Nanobody substitutions against a Chloroflexota thioredoxin-like protein

A tryptophan, the only one in the target sequence, lay in the binding site on a helix near the C terminus. The target was a thioredoxin-like fold domain-containing protein from unclassified Chloroflexota, and the binder was a 118-residue nanobody. All structures and binding effects here were computed, and would need confirming by experiment.

Target sequence: MKIKVLGTGCYNCIKLEALLAELLGELKLKATVERVDDPVAIERYMAGELPGLVIDEVLVCESRLPGREELKSWLIQAQAIPMKQSA

Starting nanobody: QVQLVETGGGLVQPGGSLKLSCAASGSSFSDYGFGWYRQAPGKQRELVATMTSIGPTYSEDSVKGRFTISRDNAKNTVYLQMNSLKPEDTAVYYCNAISPRRLGQAYWGQGTQVTVSS

In silico complex, binder last:
Amino acid sequence: MKIKVLGTGCYNCIKLEALLAELLGELKLKATVERVDDPVAIERYMAGELPGLVIDEVLVCESRLPGREELKSWLIQAQAIPMKQSA
Amino acid sequence: QVQLVETGGGLVQPGGSLKLSCAASGSSFSDYGFGWYRQAPGKQRELVATMTSIGPTYSEDSVKGRFTISRDNAKNTVYLQMNSLKPEDTAVYYCNAISPRRLGQAYWGQGTQVTVSS
Repeated sequence: MKIKVLGTGCYNCIKLEALLAELLGELKLKATVERVDDPVAIERYMAGELPGLVIDEVLVCESRLPGREELKSWLIQAQAIPMKQSA
Repeated sequence: QVQLVETGGGLVQPGGSLKLSCAASGSSFSDYGFGWYRQAPGKQRELVATMTSIGPTYSEDSVKGRFTISRDNAKNTVYLQMNSLKPEDTAVYYCNAISPRRLGQAYWGQGTQVTVSS
């Protein structure tokens, strides 16, 4: 599972990263979390406000901090995304 | 794309059991993961249990061992079996459907009321 936090280190970006670390530990999920702060790279995923959240190349959320329960559900459900396969 | 209708709620005494149903209509039932949520008055909606499109399930600690999520692909229905019910389980229960390809776009049912009181 590859997770990207689209953001420049704003308060909500930092909170999202902390929440991800907590939930990944709670769920015992193996994932990498990368911050993406290059404007060109961010624009390829989203057009809304930061932060953005990408899980295995799927844009999941933009322009808000997801709720804890909402994010937990997404991490659980993301396990059904085909791993290491294109399309 | 998918419409969800919850049924099976009602009034039950503490220690009782209830089985909720979430009937899905539309295409591609087997492609979706499903979840059950609940919202008590004055509280935020909380996750209760989930099932991925490939089978694995998850339940919150507060309901683990008491609630079981299941699905019947032939009937396009997801269930929540609730045992050993407590007054704190009183809430409106919602199901949702989530495609792993569109995690941020869930479909929601309208909810069913569960009341646990003597």

Residues were numbered sequentially along each chain, without an antibody scheme. In the starting model, the binder's framework met target E69, K72 and S73, its CDR2 lay against L27, K72, I76, Q77 and A80, and its CDR3 covered V60, W74, Q77, A78, A80 and I81. Each round began from the best design up to that point, called the working design.

Round 1. Predicted binding after I98V and G104S, both in CDR3, was better than that of the starting design. Valine rested against target Q77 as isoleucine had. Glycine had only grazed target V60 and W74, whereas serine hydrogen-bonded to the V60 backbone and lay against W74. A small hydroxyl group plausibly suited this exposed stretch of backbone, although the two substitutions were not tested separately. Both entered the working design.

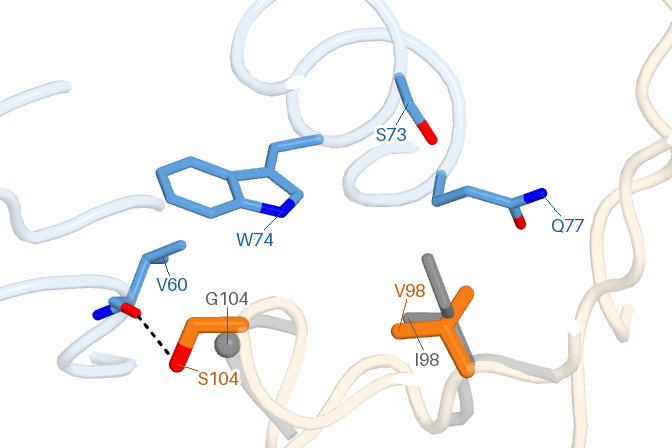
Binder substitutions G104S and I98V, with old side chains in gray, new ones in orange, and target V60, S73, W74 and Q77 in blue. Only one of the repeated predictions is pictured each time, with dashes for its possible hydrogen bonds; only those that persist from model to model count as bonds in the text.

Round 2. In the CDR2 mutant I54T, computed target binding was about preserved. Isoleucine and threonine each sat against target A80. Both branch at the beta carbon, and the smaller, more polar threonine apparently offered enough surface to meet an alanine. The working design kept I54.

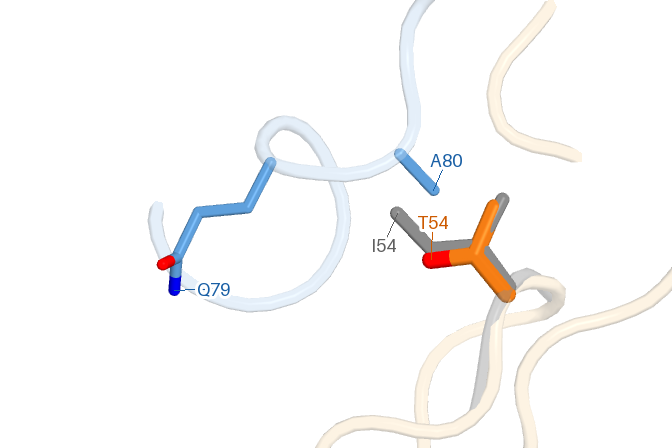
Binder substitution I54T beside target Q79 and A80.

Round 3. It seemed that L103E in CDR3 left predicted affinity for the target far lower. Leucine had nestled among target V60, W74, Q77 and A78, with a backbone hydrogen bond to W74. The glutamate variant could not be placed reliably, so its contacts were unknown. The likely difficulty was the cost of taking a charged carboxylate out of water and into largely nonpolar surroundings. L103 stayed.

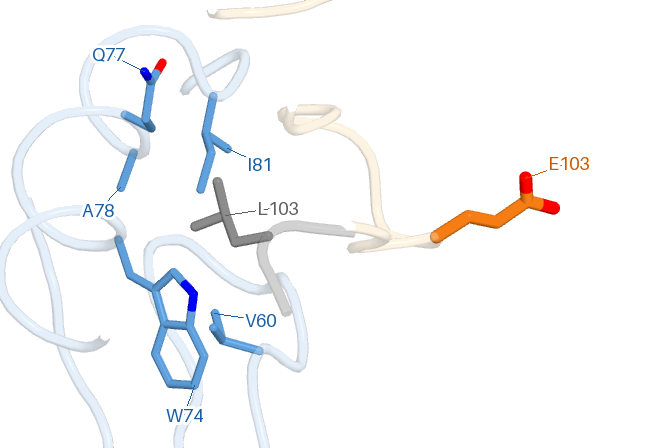
The L103E variant laid onto the earlier design's pose, with target V60, W74, Q77, A78 and I81.

Round 4. The modelled interaction made by the V98S variant lost strength against the working design. This CDR3 valine had leaned on target Q77, and with serine no dependable arrangement of the complex emerged. A small polar group may have been a poor replacement for hydrocarbon, either against the glutamine's methylene groups or in supporting the binder's own loop. V98 was retained.

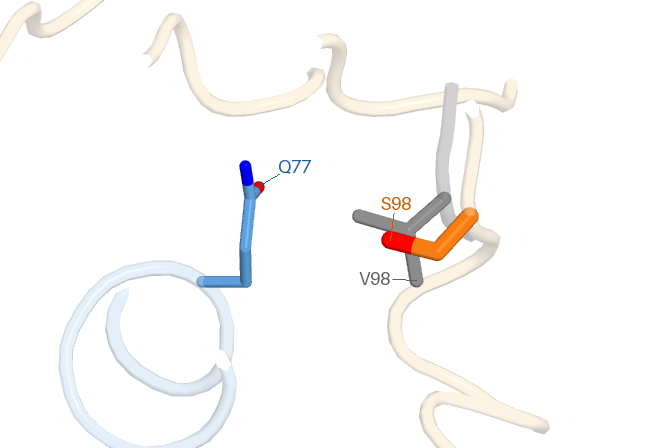
Binder substitution V98S next to target Q77.

Round 5. Predicted binding after P100A was on par with that of the working design. Alanine touched target A80 and I81 just as the CDR3 proline had. This suggested that a small nonpolar side chain was sufficient there, and that the loop did not depend on the stiffness of the proline ring. The substitution was not carried forward.

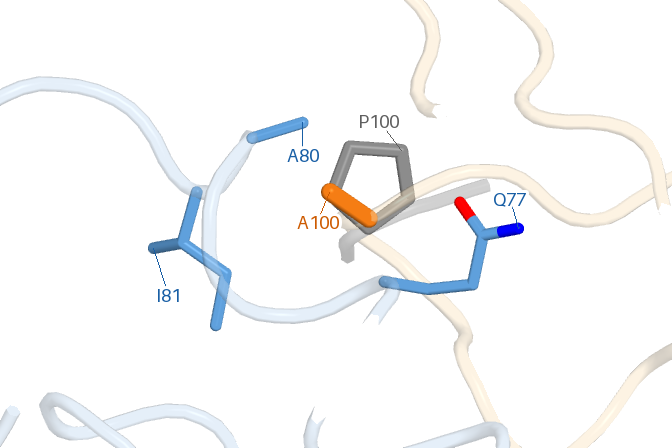
Binder substitution P100A with target Q77, A80 and I81.

Round 6. In the double mutant M51I and R101W, computed target binding was enhanced. In CDR2, M51 by then only brushed target Q77, while I51 made a backbone hydrogen bond to it. In CDR3, R101 had scarcely reached target V58, while tryptophan spread across V58, I81 and P82, and binder P100 lost its contact with I81. The broad indole ring looked well matched to that nonpolar patch, but the gain could have come from either substitution. Both joined the working design.

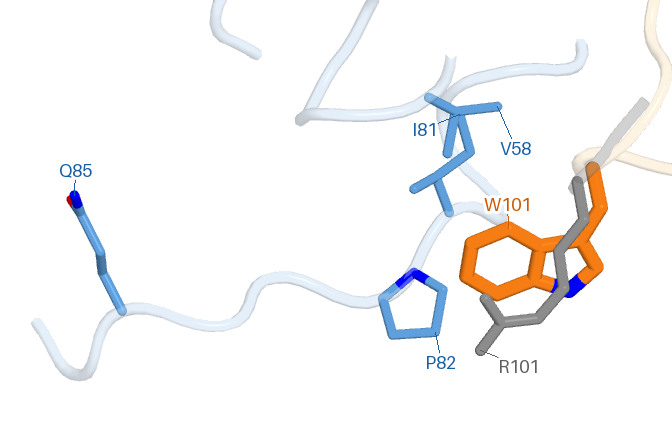
Binder substitution R101W among target V58, I81, P82 and Q85.

Round 7. T50I in CDR2 appeared to leave predicted affinity higher. Threonine had made only glancing contact with target I76 and Q77. Isoleucine fitted against S73, I76 and Q77, which lay on neighbouring turns of the helix, and binder P100 regained target I81. The larger, wholly nonpolar side chain probably filled space that threonine had left open. The working design took up I50.

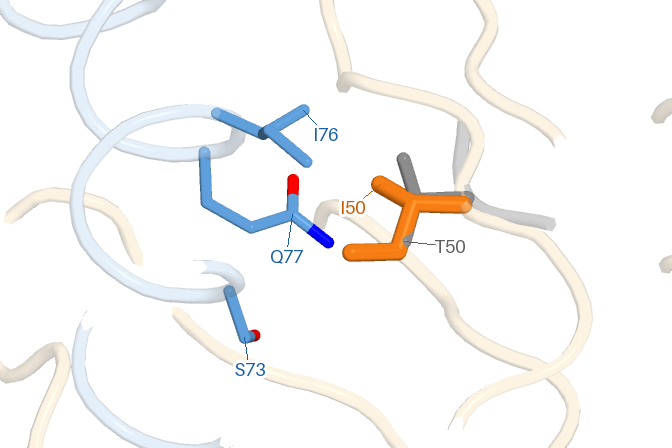
Binder substitution T50I facing target S73, I76 and Q77.

Round 8. The interaction made by the S53R variant was predicted to be weaker than that of the working design. The CDR2 serine had hardly met target A80, and arginine formed a hydrogen bond to that residue's backbone. Meanwhile binder W101 left target V58 and picked up Q85. The new bond may not have repaid the cost of confining a long, charged side chain and disturbing nearby contacts. S53 remained.

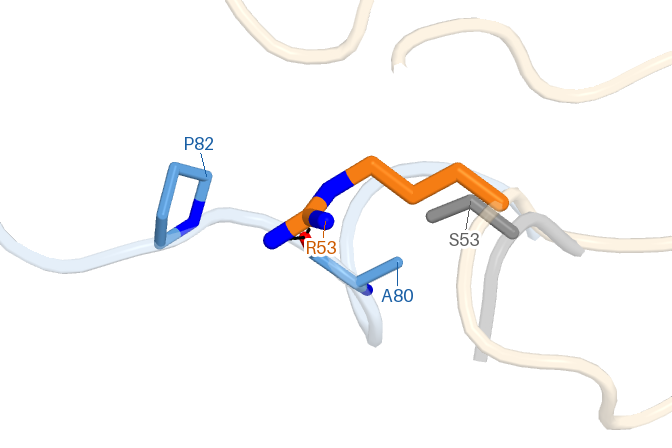
Binder substitution S53R near target A80 and P82.

Round 9. Computed binding after F34D in CDR1 and I54M in CDR2 was worse than that of the working design. Methionine kept the contact with target A80 and extended to M83 and K84. However, the backbone hydrogen bond from F34 to target Q77 gave way to a marginal contact with aspartate, while binder P100 lost target A80 and binder W101 lost target P82. Replacing an aromatic ring with a charge could have unsettled the loops, though the effects of the two substitutions could not be separated. Neither was kept.

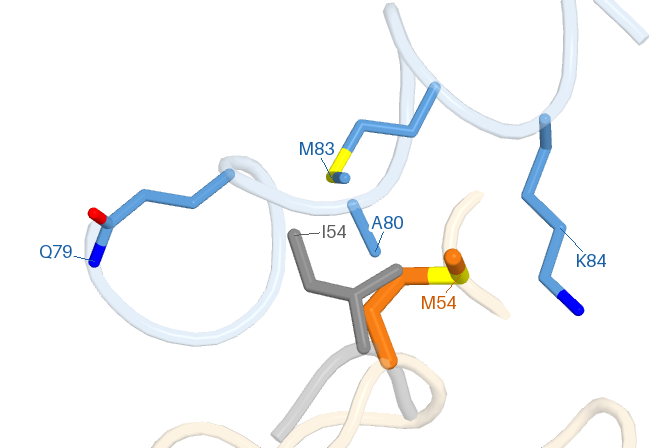
Binder substitution I54M with target Q79, A80, M83 and K84.

Round 10. The CDR3 mutant S99H showed enhanced target binding in the prediction. Neither serine nor histidine made a lasting contact with the target, so direct contacts did not explain the gain. Elsewhere, binder D31 formed a salt bridge with target K84, binder I54 reached target M83, and binder W101 exchanged target P82 for K84. Histidine may have acted indirectly, shaping how the loops met the target's C-terminal end. It was added to the working design.

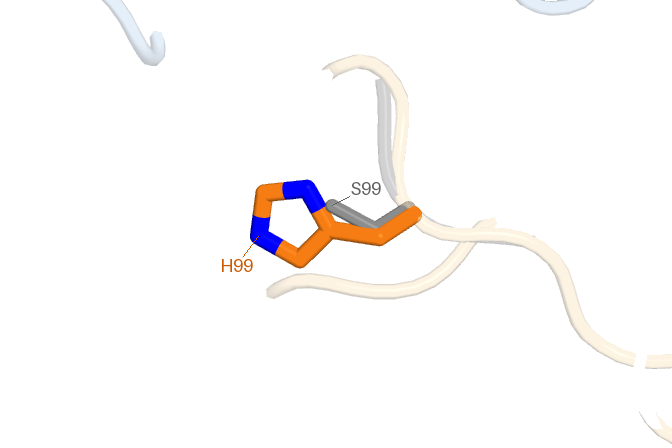
Binder substitution S99H, with no target residue near enough to be drawn.

Round 11. S53A seemed to leave predicted affinity about where it was. Serine had skimmed target Q77, A80 and K84, while alanine settled against M83, and binder W101 gained a hydrogen bond to the backbone of target I81. The serine hydroxyl thus appeared dispensable, and the added contacts brought no clear benefit. The working design was unchanged.

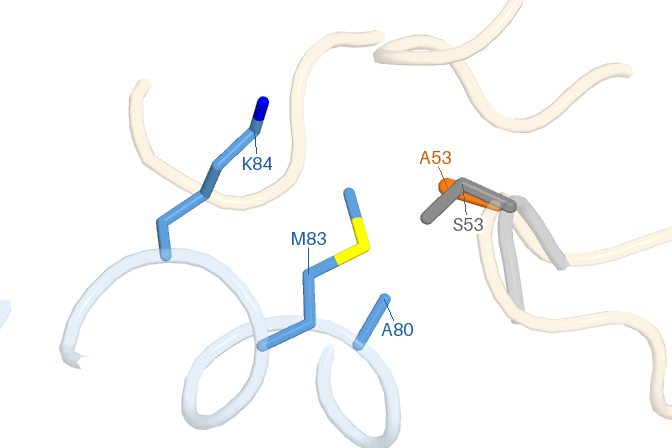
Binder substitution S53A beside target A80, M83 and K84.

Round 12. The modelled interaction made by the D31R variant roughly kept the strength of the working design. This charge reversal in CDR1 removed the salt bridge to target K84. Arginine lay along target M83 instead, and binder I54 lost its own contact with that methionine. Either the salt bridge was worth little, as is common at exposed sites, or the new contact compensated for it. D31 was left in place.

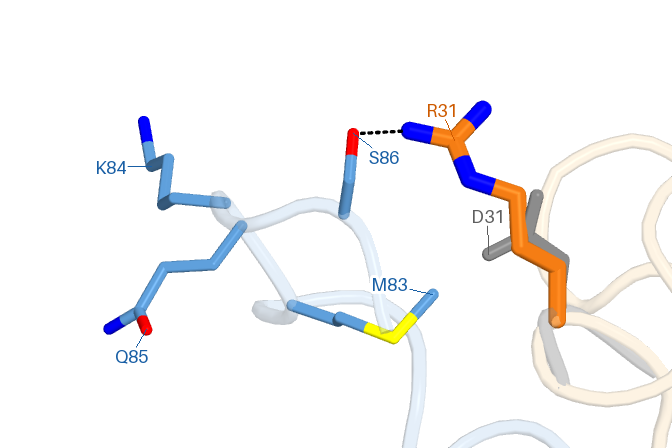
Binder substitution D31R with target M83, K84, Q85 and S86.

Round 13. Predicted binding after S53R, now made in the design carrying H99, was far worse than that of the working design. Where serine had lightly touched target Q77, A80 and K84, arginine again hydrogen-bonded to the A80 backbone. It also pressed against target P82, as did binder P100 and W101. In exchange, binder D31 lost its salt bridge to K84, T52 lost target I76, and I54 lost target M83. Since alanine had been tolerated, arginine's bulk or charge probably shifted the fit of CDR2. Serine was kept.

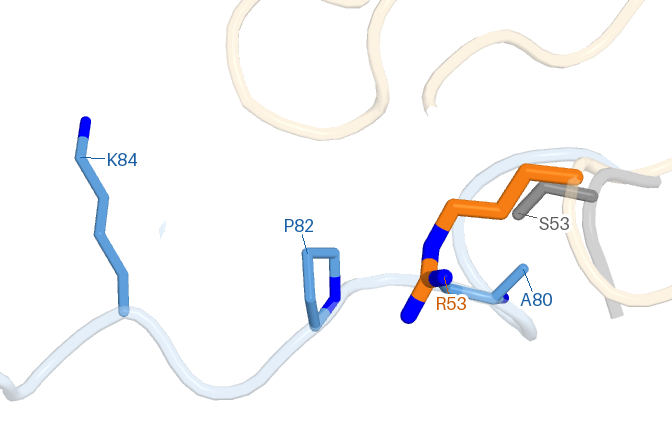
Binder substitution S53R with target A80, P82 and K84.

Round 14. In the CDR3 double mutant V98L and S104A, computed target binding was essentially preserved. Leucine gave up valine's closer fit to target Q77 for faint contacts with S73, W74 and Q77. Alanine stayed against target W74 but lacked serine's hydrogen bond to the V60 backbone. That bond therefore seemed inessential, unless one substitution had offset the other. Neither went forward.

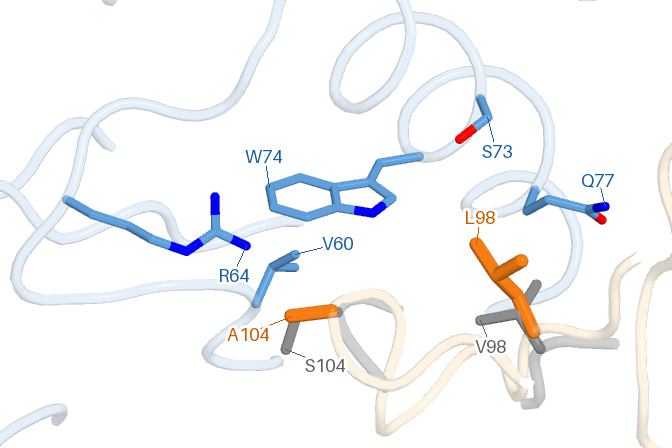
Binder substitutions S104A and V98L with target V60, R64, S73, W74 and Q77.

Round 15. T52Y in CDR2 appeared to leave expected affinity far lower. Threonine had been tucked against target I76, and the tyrosine variant yielded no trustworthy placement on the target. A large aromatic ring may simply have had no room so close to the helix, though there were no reliable new contacts to confirm this. The working design retained T52.

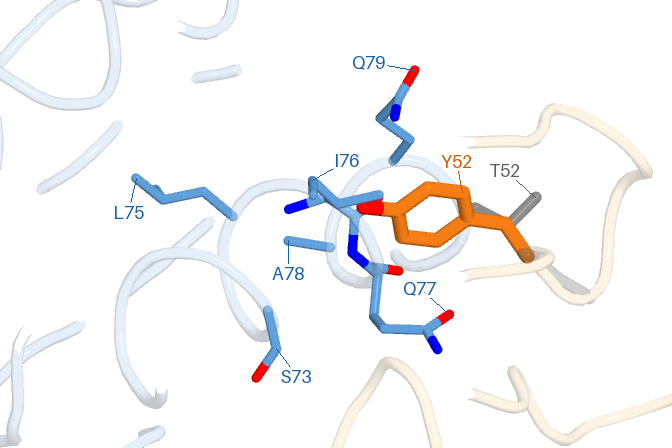
The T52Y variant laid onto the earlier design's pose, with target S73, L75, I76, Q77, A78 and Q79.

Round 16. The predicted interaction made by the variant with Y58P and W101Y lost a great deal of strength against the working design. In CDR2, Y58 had covered target L27, K72 and I76 and hydrogen-bonded to K72, whereas proline merely grazed Q79. In CDR3, tryptophan's contacts with target K84 and Q85 were replaced by tyrosine lying on V58, I81 and P82 and hydrogen-bonding to Q85. Binder E60 was also no longer close to the like-charged target E69. Losing the Y58 ring and forcing proline into the backbone seemed the likelier cause, but neither substitution was tested alone. Both were dropped.

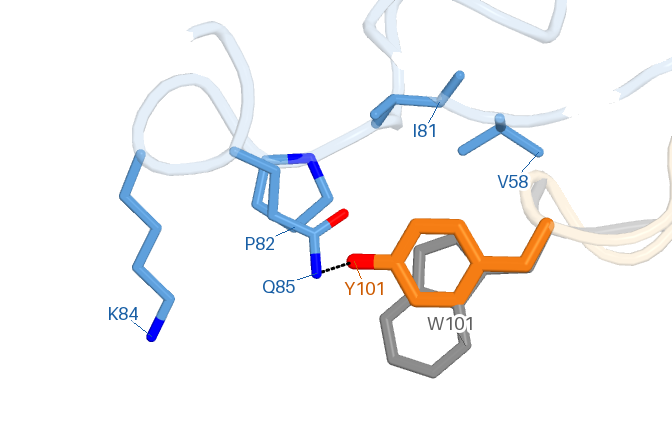
Binder substitution W101Y among target V58, I81, P82, K84 and Q85.

The best design overall was the one reached in round 10, carrying T50I, M51I, I98V, S99H, R101W and G104S. It was predicted to bind far better than the starting nanobody, and its interface was modelled with confidence.

Final nanobody: QVQLVETGGGLVQPGGSLKLSCAASGSSFSDYGFGWYRQAPGKQRELVAIITSIGPTYSEDSVKGRFTISRDNAKNTVYLQMNSLKPEDTAVYYCNAVHPWRLSQAYWGQGTQVTVSS

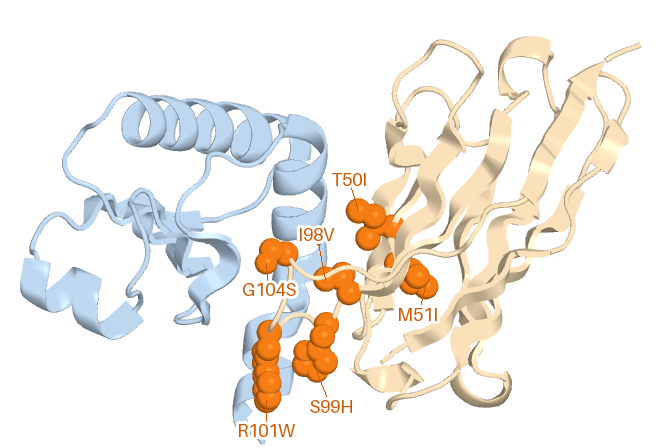
The whole final complex, with the target in pale blue, the binder in pale orange and the side chains that differ from the start as orange spheres.

The predictions favored a binder that laid closely fitting, mostly nonpolar side chains along the target helix. In CDR3, this meant leucine at 103 against target V60, W74 and A78, and an aliphatic residue at 98 beside Q77. In CDR2, it meant isoleucine at 50 across target S73, I76 and Q77, a compact threonine at 52 against I76, and probably tyrosine at 58 over L27, K72 and I76. Histidine at binder position 99 was favored without steadily touching the target, while I51, W101 and S104 appeared in gains only as members of pairs.

Serine or alanine suited binder position 53, proline or alanine suited 100, isoleucine or threonine suited 54, and 31 accepted either aspartate or arginine. The predictions argued against glutamate at 103, serine at 98, tyrosine at 52 and arginine at 53, as well as F34D paired with I54M and Y58P paired with W101Y. Overall, they favored preserving the snug fit along the helix over adding contacts at its end.